The target is Alba, a DNA/RNA-binding protein from Archaea.

Target sequence: MSAQPSSIYIGKKPLLNYVLAAMINFNSGVDTVILKARGNMIGKAVDVARMVIERMLNTVKIEDIKIDSEFIEQEGGGKRRVSTIEITLKHELA

Starting nanobody, numbered sequentially like the target: QVQLVESGGGLVQAGGSLRLSCAASGSGFNIKFMGWYRQAPGKQRELVAVIFRDGVPEYADSVEGRSTISSDNAKNTVYLQLSSLKPEDTAVYYCNAVVTFPDGPRFVYFYWGQGTQVTVSS

The predicted pose of the binder on its target:
């Protein structure tokens, strides 16, 4: 049994950095990695998930996808709602 | 074991071009991608470009439009053409290969070359 899931927050670094972070977590014995993103990074999180599965380890599956929203503060004051995603990747070798 | 042999670095004037190459040697591995990272003095190693076995490239924003990566999969060799070079491209460029092995396909392994210096003078 692997340890608790690891979370990867998708940001401005190159897409491959996040793919490799997921692989490093799976290499360490973690069976579950959660990709977290919001706003304009959501598409990138989807790209990371697909790249892991299609180009790195085809024994990884998408276990769950949660879509939600949160408020963030804007420059100059006020708040806006942004979409969020959590993509749960599961490494399914026994 | 995978060994990476790089070539093509050197000194070039700003606006110039260089072509880097890297060949992976050894047997019994499956390459997932090959490419280059670079490290300037005092900075962290950063992605430049990689290419997957199906020919799809991934470029860092800093070199997009100024670089072309290609591969010869039969020779396990990758090529990086850098053009319109700028002084900020000065760094040691490291060849990278990420592989799996048939006996343990759940793990990925990272291999690095010794690095080749690229120096862009103004």
């Amino acid at each position: 049994m692997s340890a608790q899931p690891s979370s990867i927050y998708i940001g401005k670094k190159p897409l491959l950095n996040y793919v490799l972070a997921a692989m490093i977590n799976f290499n360490s014995g973690v069976d579950t990695v959660i990709l977290k993103a919001r706003g304009n990074m959501i598409g990138k999180a989807v790209d990371v998930a697909r790249m892991v599965i299609e180009r790195m380890l085809n024994t990884v599956k998408i276990e769950d996808i949660k879509i939600d929203s949160e408020f963030i503060e804007q420059e100059g004051g006020g708040k806006r709602r942004v979409s969020t995603i959590e993509i749960t990747l599961k490494h399914e070798l026994a | 074991q995978v060994q990476l042999v790089e070539s093509g670095g050197g000194l070039v004037q700003a606006g110039g071009s260089l072509r880097l190459s890297c060949a992976a040697s050894g047997s019994g591995f499956n390459i997932k991608f090959m490419g280059w990272y670079r490290q300037a003095p005092g900075k962290q190693r950063e992605l430049v470009a990689v290419i997957f076995r199906d020919g799809v490239p991934e470029y860092a924003d800093s070199v997009e439009g100024r670089s072309t990566i290609s591969s010869d999969n039969a020779k396990n060799t990758v090529y990086l053409q850098l053009s319109s070079l700028k002084p900020e491209d000065t760094a040691v460029y490291y060849c990278n290969a990420v592989v799996t092995f048939p006996d343990g396909p759940r793990f990925v392994y990272f291999y690095w070359g010794q690095g080749t210096q690229v120096t862009v003078s103004s």

All structures and binding effects described here were computed, and none should be taken as an experimental result.

The first mutant, F52I+E58Q+R106Q, was predicted to impair binding severely. In CDR2, F52 had packed against target M51 and R55, whereas E58 and the CDR3 residue R106 only grazed the target. Losing the aromatic ring was a plausible cause, but the mutant could not be placed reliably, and the starting design remained the baseline.

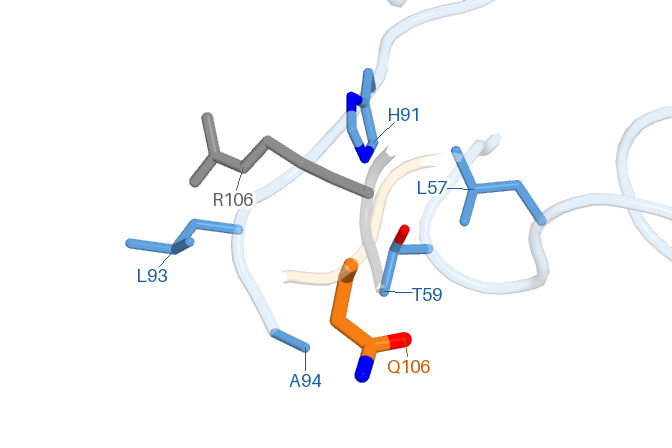
R106Q near target L57, H91, L93 and A94, with the old side chain gray, the new one orange and the target's residues blue. Throughout, dashed lines are the polar contacts of just the one model drawn; only those that persist from model to model count as bonds in the text.

F33I, in CDR1, left predicted binding essentially unchanged and was not kept. The phenylalanine had lain against target L16, L20 and M56, while isoleucine reached only M56. The two leucine contacts were apparently dispensable in this setting.

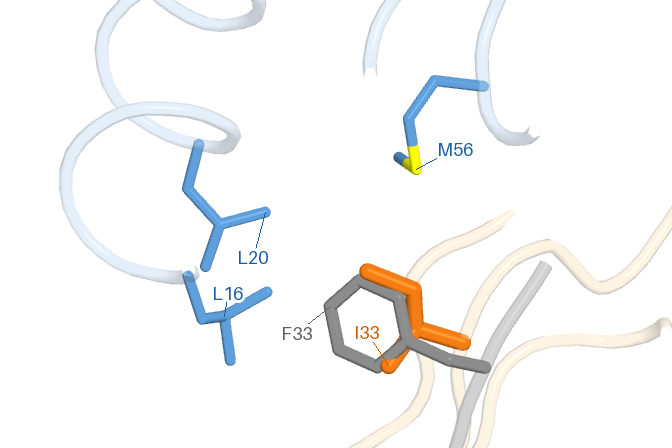
F33I beside target L16, L20 and M56.

With D54S+P105N+F107Y, predicted affinity decreased. Serine could not reproduce the salt bridge from D54 to target R55, which may have been the cost. However, no dependable model emerged, and the mutant also altered F107, which had rested on target N27, and the proline at 105, which had no stable contact.

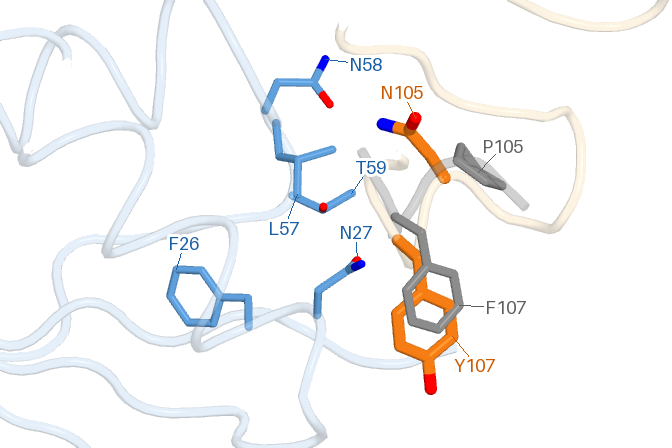
F107Y and P105N near target F26, N27 and L57.

F107I made no appreciable difference to predicted binding, so the baseline stayed. Isoleucine only brushed target N27, where the ring had packed, while binder E58 settled against target M51. At this stage the ring seemed to contribute little.

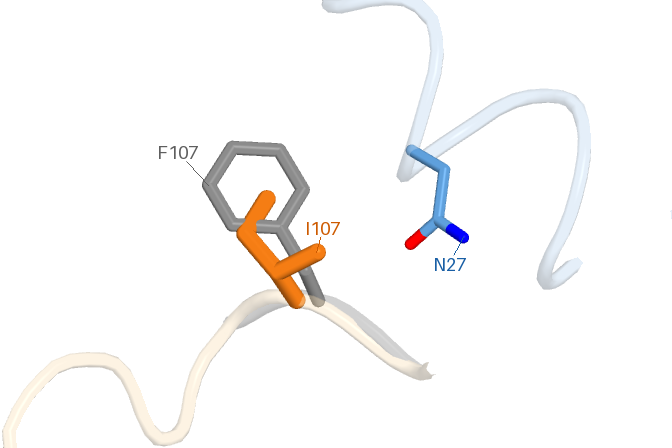
F107I beside target N27.

The predicted effect of D54N+P105K+F110Y was strongly negative. The mutant removed the charge that paired with target R55, replaced a loop proline and added a hydroxyl to the ring that lay on target L20 and I24. Any of these could have hurt, and its placement was too uncertain to say which.

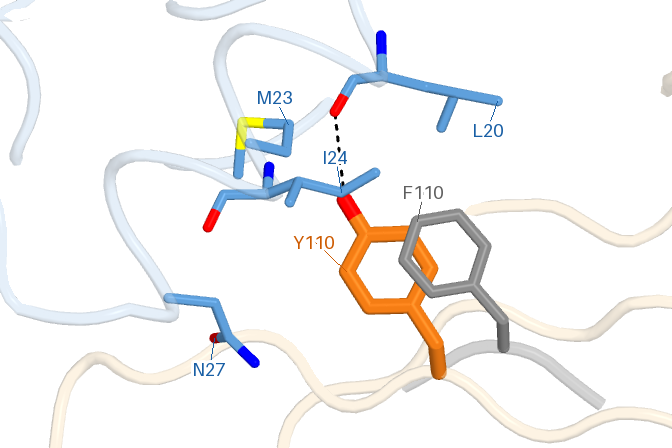
F110Y among target L20, M23, I24 and N27.

E58M+V108I+F110I was predicted to improve binding and became the baseline. Binder M58 packed on target M51, which the glutamate had hardly reached. I108 kept the valine's contact with target M23 and its backbone hydrogen bond to target N27, while I110 held target I24 but let go of L20. Methionine probably suited its nonpolar neighbor better than a carboxylate had, though the three mutations were not separated.

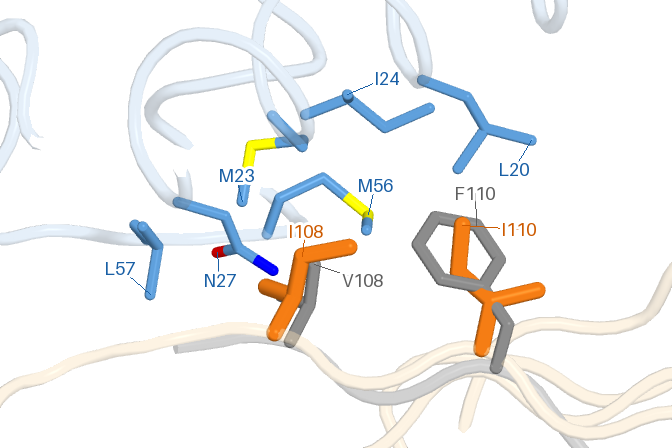
V108I and F110I facing target L20, M23, I24 and N27.

Predicted affinity increased again with I31D, which was carried forward. Neither side chain at this CDR1 position made a lasting target contact, but CDR3 engaged differently: V98 now packed on target L20, R106 on target N27, and F107 moved from N27 to target F26. The benefit was presumably indirect, through the seating of the loops.

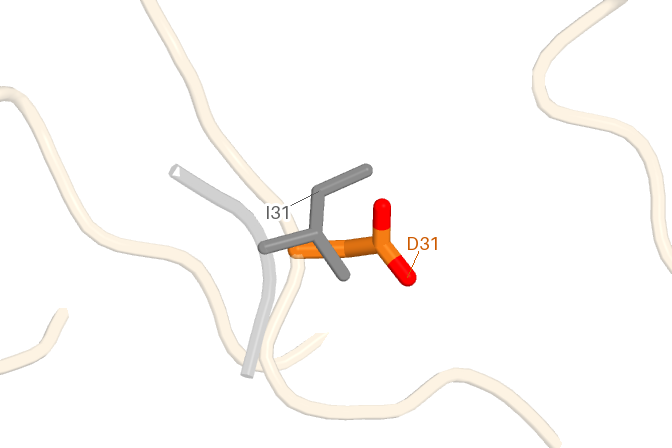
I31D, with no target residue close enough to be drawn.

I108Y was predicted to diminish binding sharply. Tyrosine preserved both the packing on target M23 and the backbone hydrogen bond to target N27, and binder F107 even regained N27. The contacts therefore did not explain the loss, although a bulky, polar-tipped ring may have fitted poorly where a compact aliphatic group had sat.

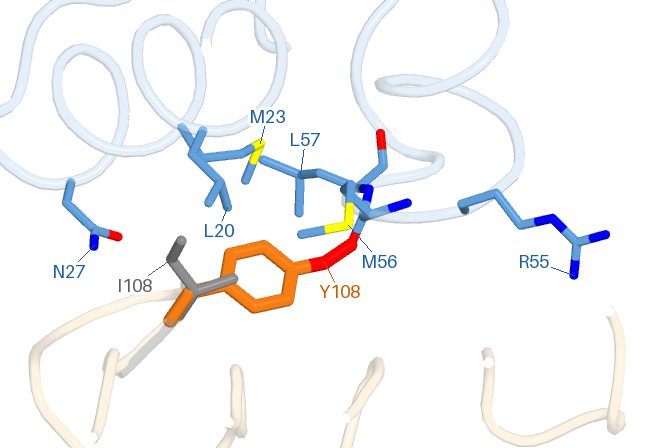
I108Y surrounded by target L20, M23, N27, M56 and L57.

For F101L+R106H+I108V, predicted binding was also greatly reduced. Binder position 101 had no stable contact before or after, H106 lay on target N27 as arginine had, and V108 kept the isoleucine's partners, target M23 and N27. Nothing in these contacts accounted for the drop.

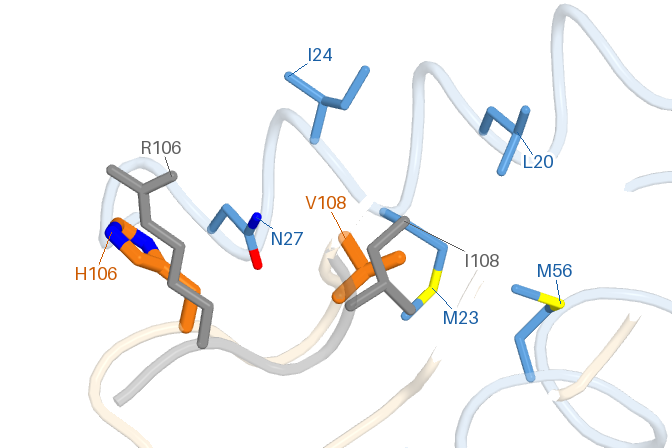
I108V and R106H near target M23, I24 and N27.

F33S+F52M+R106G had a large negative predicted effect. It stripped out the two rings that covered target L16, L20, M51, R55 and M56, along with the side chain resting on target N27. No credible complex was obtained, perhaps because so much packing surface went at once.

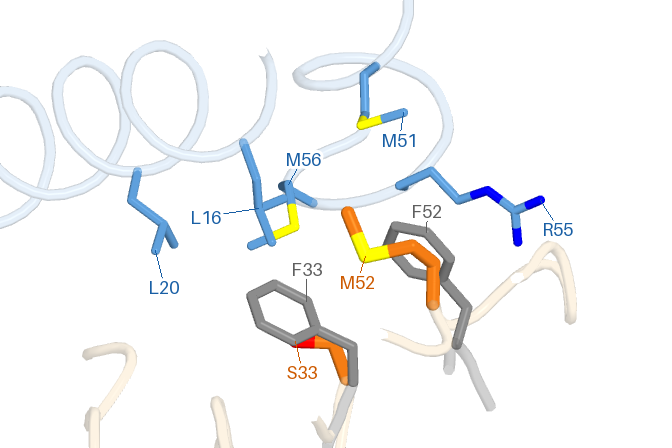
F52M and F33S laid onto the earlier design's pose, with target L16, L20, M51, R55 and M56.

Predicted affinity fell steeply with F33V+V50F+F52L, which likewise could not be positioned with confidence. The same two rings gave way to smaller aliphatic groups, while binder V50, which had packed on target L16, grew into a phenylalanine. Lost packing, crowding at position 50 or both could have been responsible.

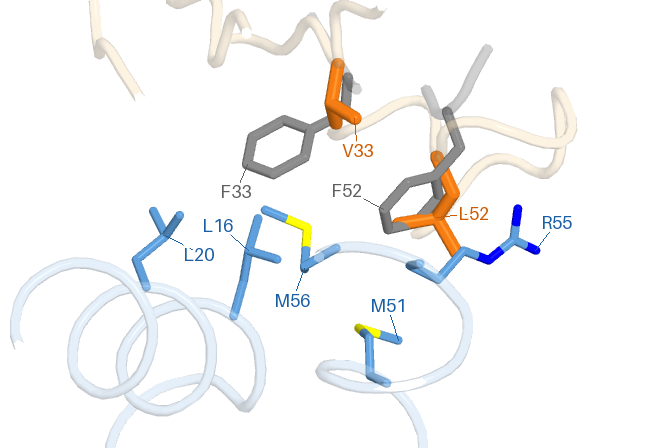
F52L and F33V laid onto the earlier design's pose, with target L16, L20, M51, R55 and M56.

F52W+V56Y+R106Y was predicted to boost binding and was adopted as the baseline. Tryptophan retained target M51 and R55 and extended to L16 and M56. Binder Y56 packed on target R55, which valine had by then only skimmed, and Y106 took over the contact with target N27. In addition, binder K32 formed a hydrogen bond to the target R55 backbone, and binder I108 gained target M56 as F33 lost it. The broader rings probably covered the hydrophobic patch and the long arginine side chain more fully, though no mutation could be credited alone.

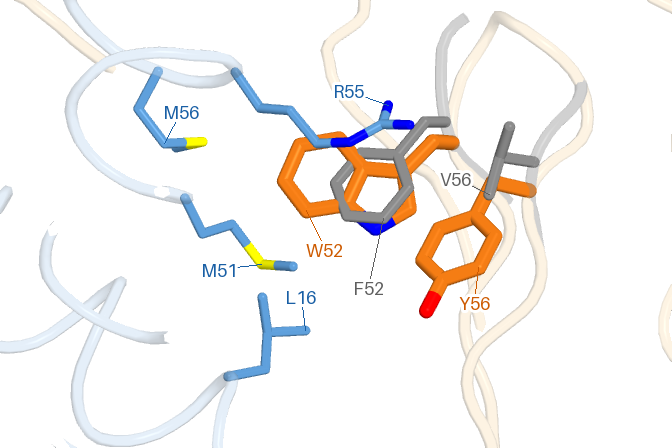
F52W and V56Y against target L16, M51, R55 and M56.

F107Q was predicted to impair binding heavily. In this baseline F107 packed on target F26, L57 and H91 and made a backbone hydrogen bond to target N27, whereas glutamine merely grazed N27. Binder Y106 also lost N27, and K32 lost its bond to the target R55 backbone. The ring had apparently become an anchor since F107I was tried, and a flexible polar side chain was a poor substitute.

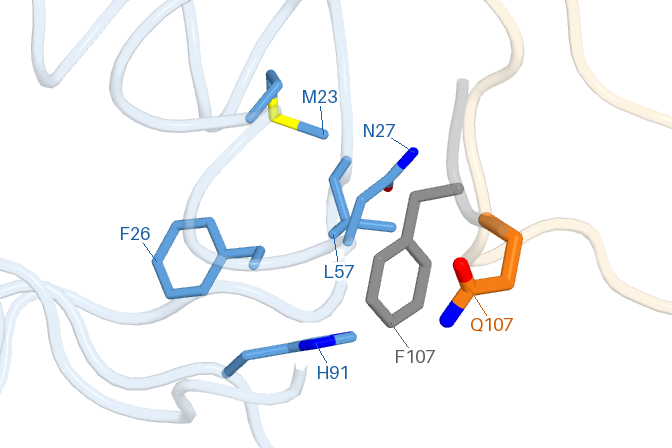
F107Q near target M23, F26, N27, L57 and H91.

With F33V+Y56H+I108Y, predicted binding was much reduced. The mutant shrank the side chains lying on target L16, L20 and R55, and replaced the isoleucine that touched target M23 and M56. There was no trustworthy model to inspect, but I108Y was a likely contributor, having been costly by itself.

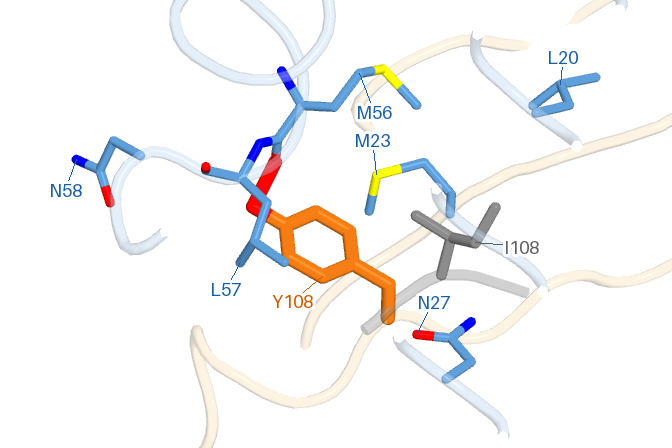
I108Y near target L20, M23, N27, M56 and L57.

Predicted binding was effectively unchanged by Y106H, and tyrosine was retained. Histidine packed on target N27 just as tyrosine had, and binder K32 picked up a hydrogen bond to the target M56 backbone. Either ring seemed adequate against this polar residue.

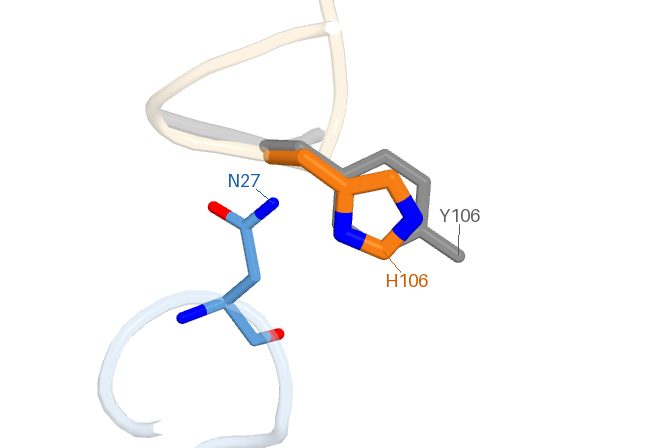
Y106H beside target N27.

V98P caused a large decrease in predicted affinity. The valine, at the base of CDR3, had packed on target L20, and the mutant had no well-defined binding mode. Proline lacks a backbone NH and restricts the chain's geometry, so it may have distorted the strand leading into the loop.

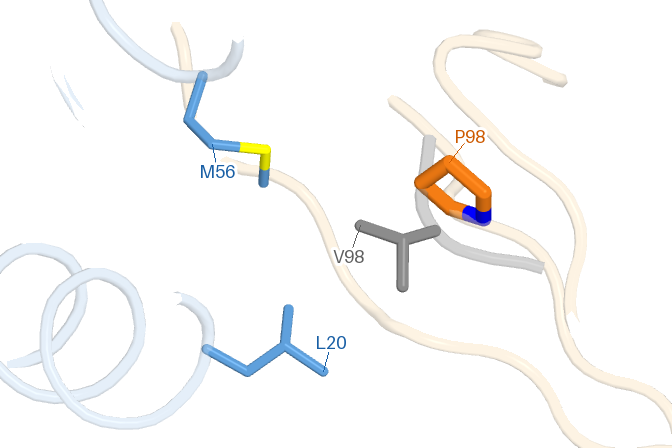
V98P laid onto the earlier design's pose, with target L20 and M56.

The predicted effect of W52F+R53S+I108V was negative. Phenylalanine kept target M51 and R55 but gave up L16 and M56, and V108 also fell short of M56, although binder F33 regained it. The K32 hydrogen bond shifted from the backbone of target R55 to that of M56, and binder position 53 had no stable contact either way. Thinner coverage of the hydrophobic patch was the likeliest explanation.

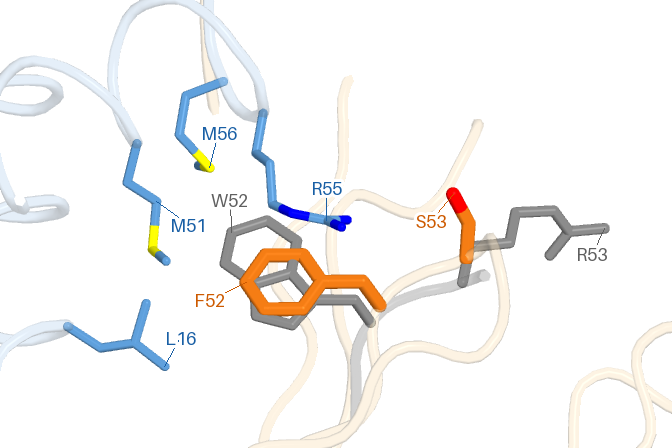
W52F and R53S near target L16, M51, R55 and M56.

F107H was predicted to diminish binding. Histidine packed against target N27 and hydrogen bonded to it, but abandoned target F26, L57 and H91. Binder Y106 moved from target N27 to L57, and K32 again switched to the target M56 backbone. The polar contact apparently did not repay the loss of the phenylalanine's packing.

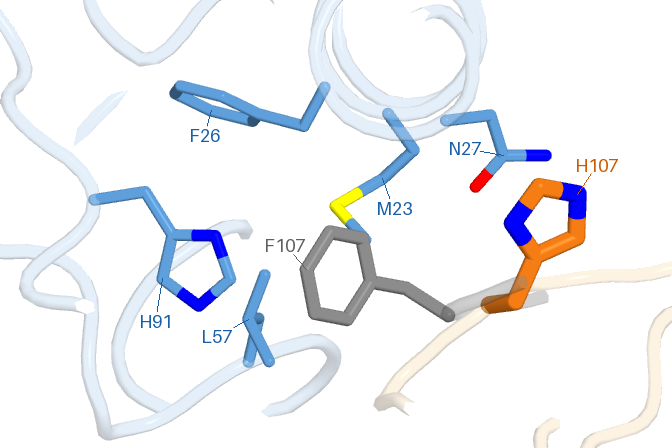
F107H near target M23, F26, N27, L57 and H91.

The best design was thus the baseline carrying I31D+F52W+V56Y+E58M+R106Y+V108I+F110I. Its predicted binding was greatly improved over the start, and its interface was modelled with confidence.

Final sequence: QVQLVESGGGLVQAGGSLRLSCAASGSGFNDKFMGWYRQAPGKQRELVAVIWRDGYPMYADSVEGRSTISSDNAKNTVYLQLSSLKPEDTAVYYCNAVVTFPDGPYFIYIYWGQGTQVTVSS

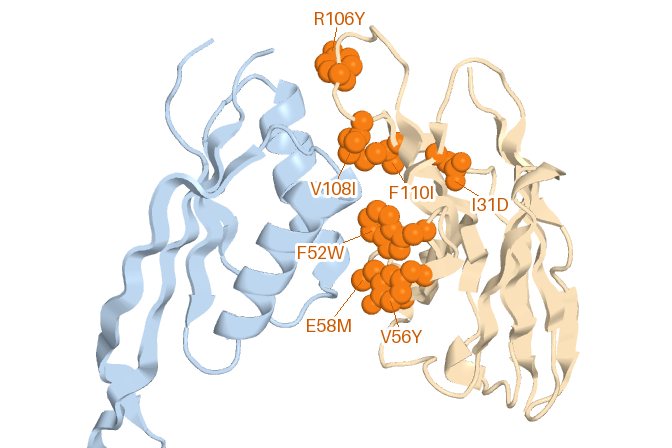
The whole final complex, with the target pale blue, the binder pale orange and side chains that differ from the start as orange spheres.

Overall, the predictions favored broad nonpolar coverage of Alba's helical surface, supported by a few polar links. In CDR2 this meant a large aromatic at 52, preferably tryptophan, spanning target L16, M51, R55 and M56, with methionine at 58 on target L15 and M51. Target R55 was held by the binder's D54 salt bridge, the Y56 ring and a hydrogen bond from K32 to its backbone. In CDR3 the predictions favored phenylalanine at 107 against target F26, L57 and H91, and isoleucine at 108 on target M23 and M56, with both backbones bonded to target N27. Binder F33, L47, V50, V98 and I110 completed the hydrophobic surface, aspartate at 31 seemed to help indirectly, and 106 accepted tyrosine or histidine.

The predictions argued against glutamine or histidine at binder position 107, tyrosine at 108 and proline at 98. They also disfavored every mutant that shrank residue 52 or removed the charge at 54, although those mutations always came with others.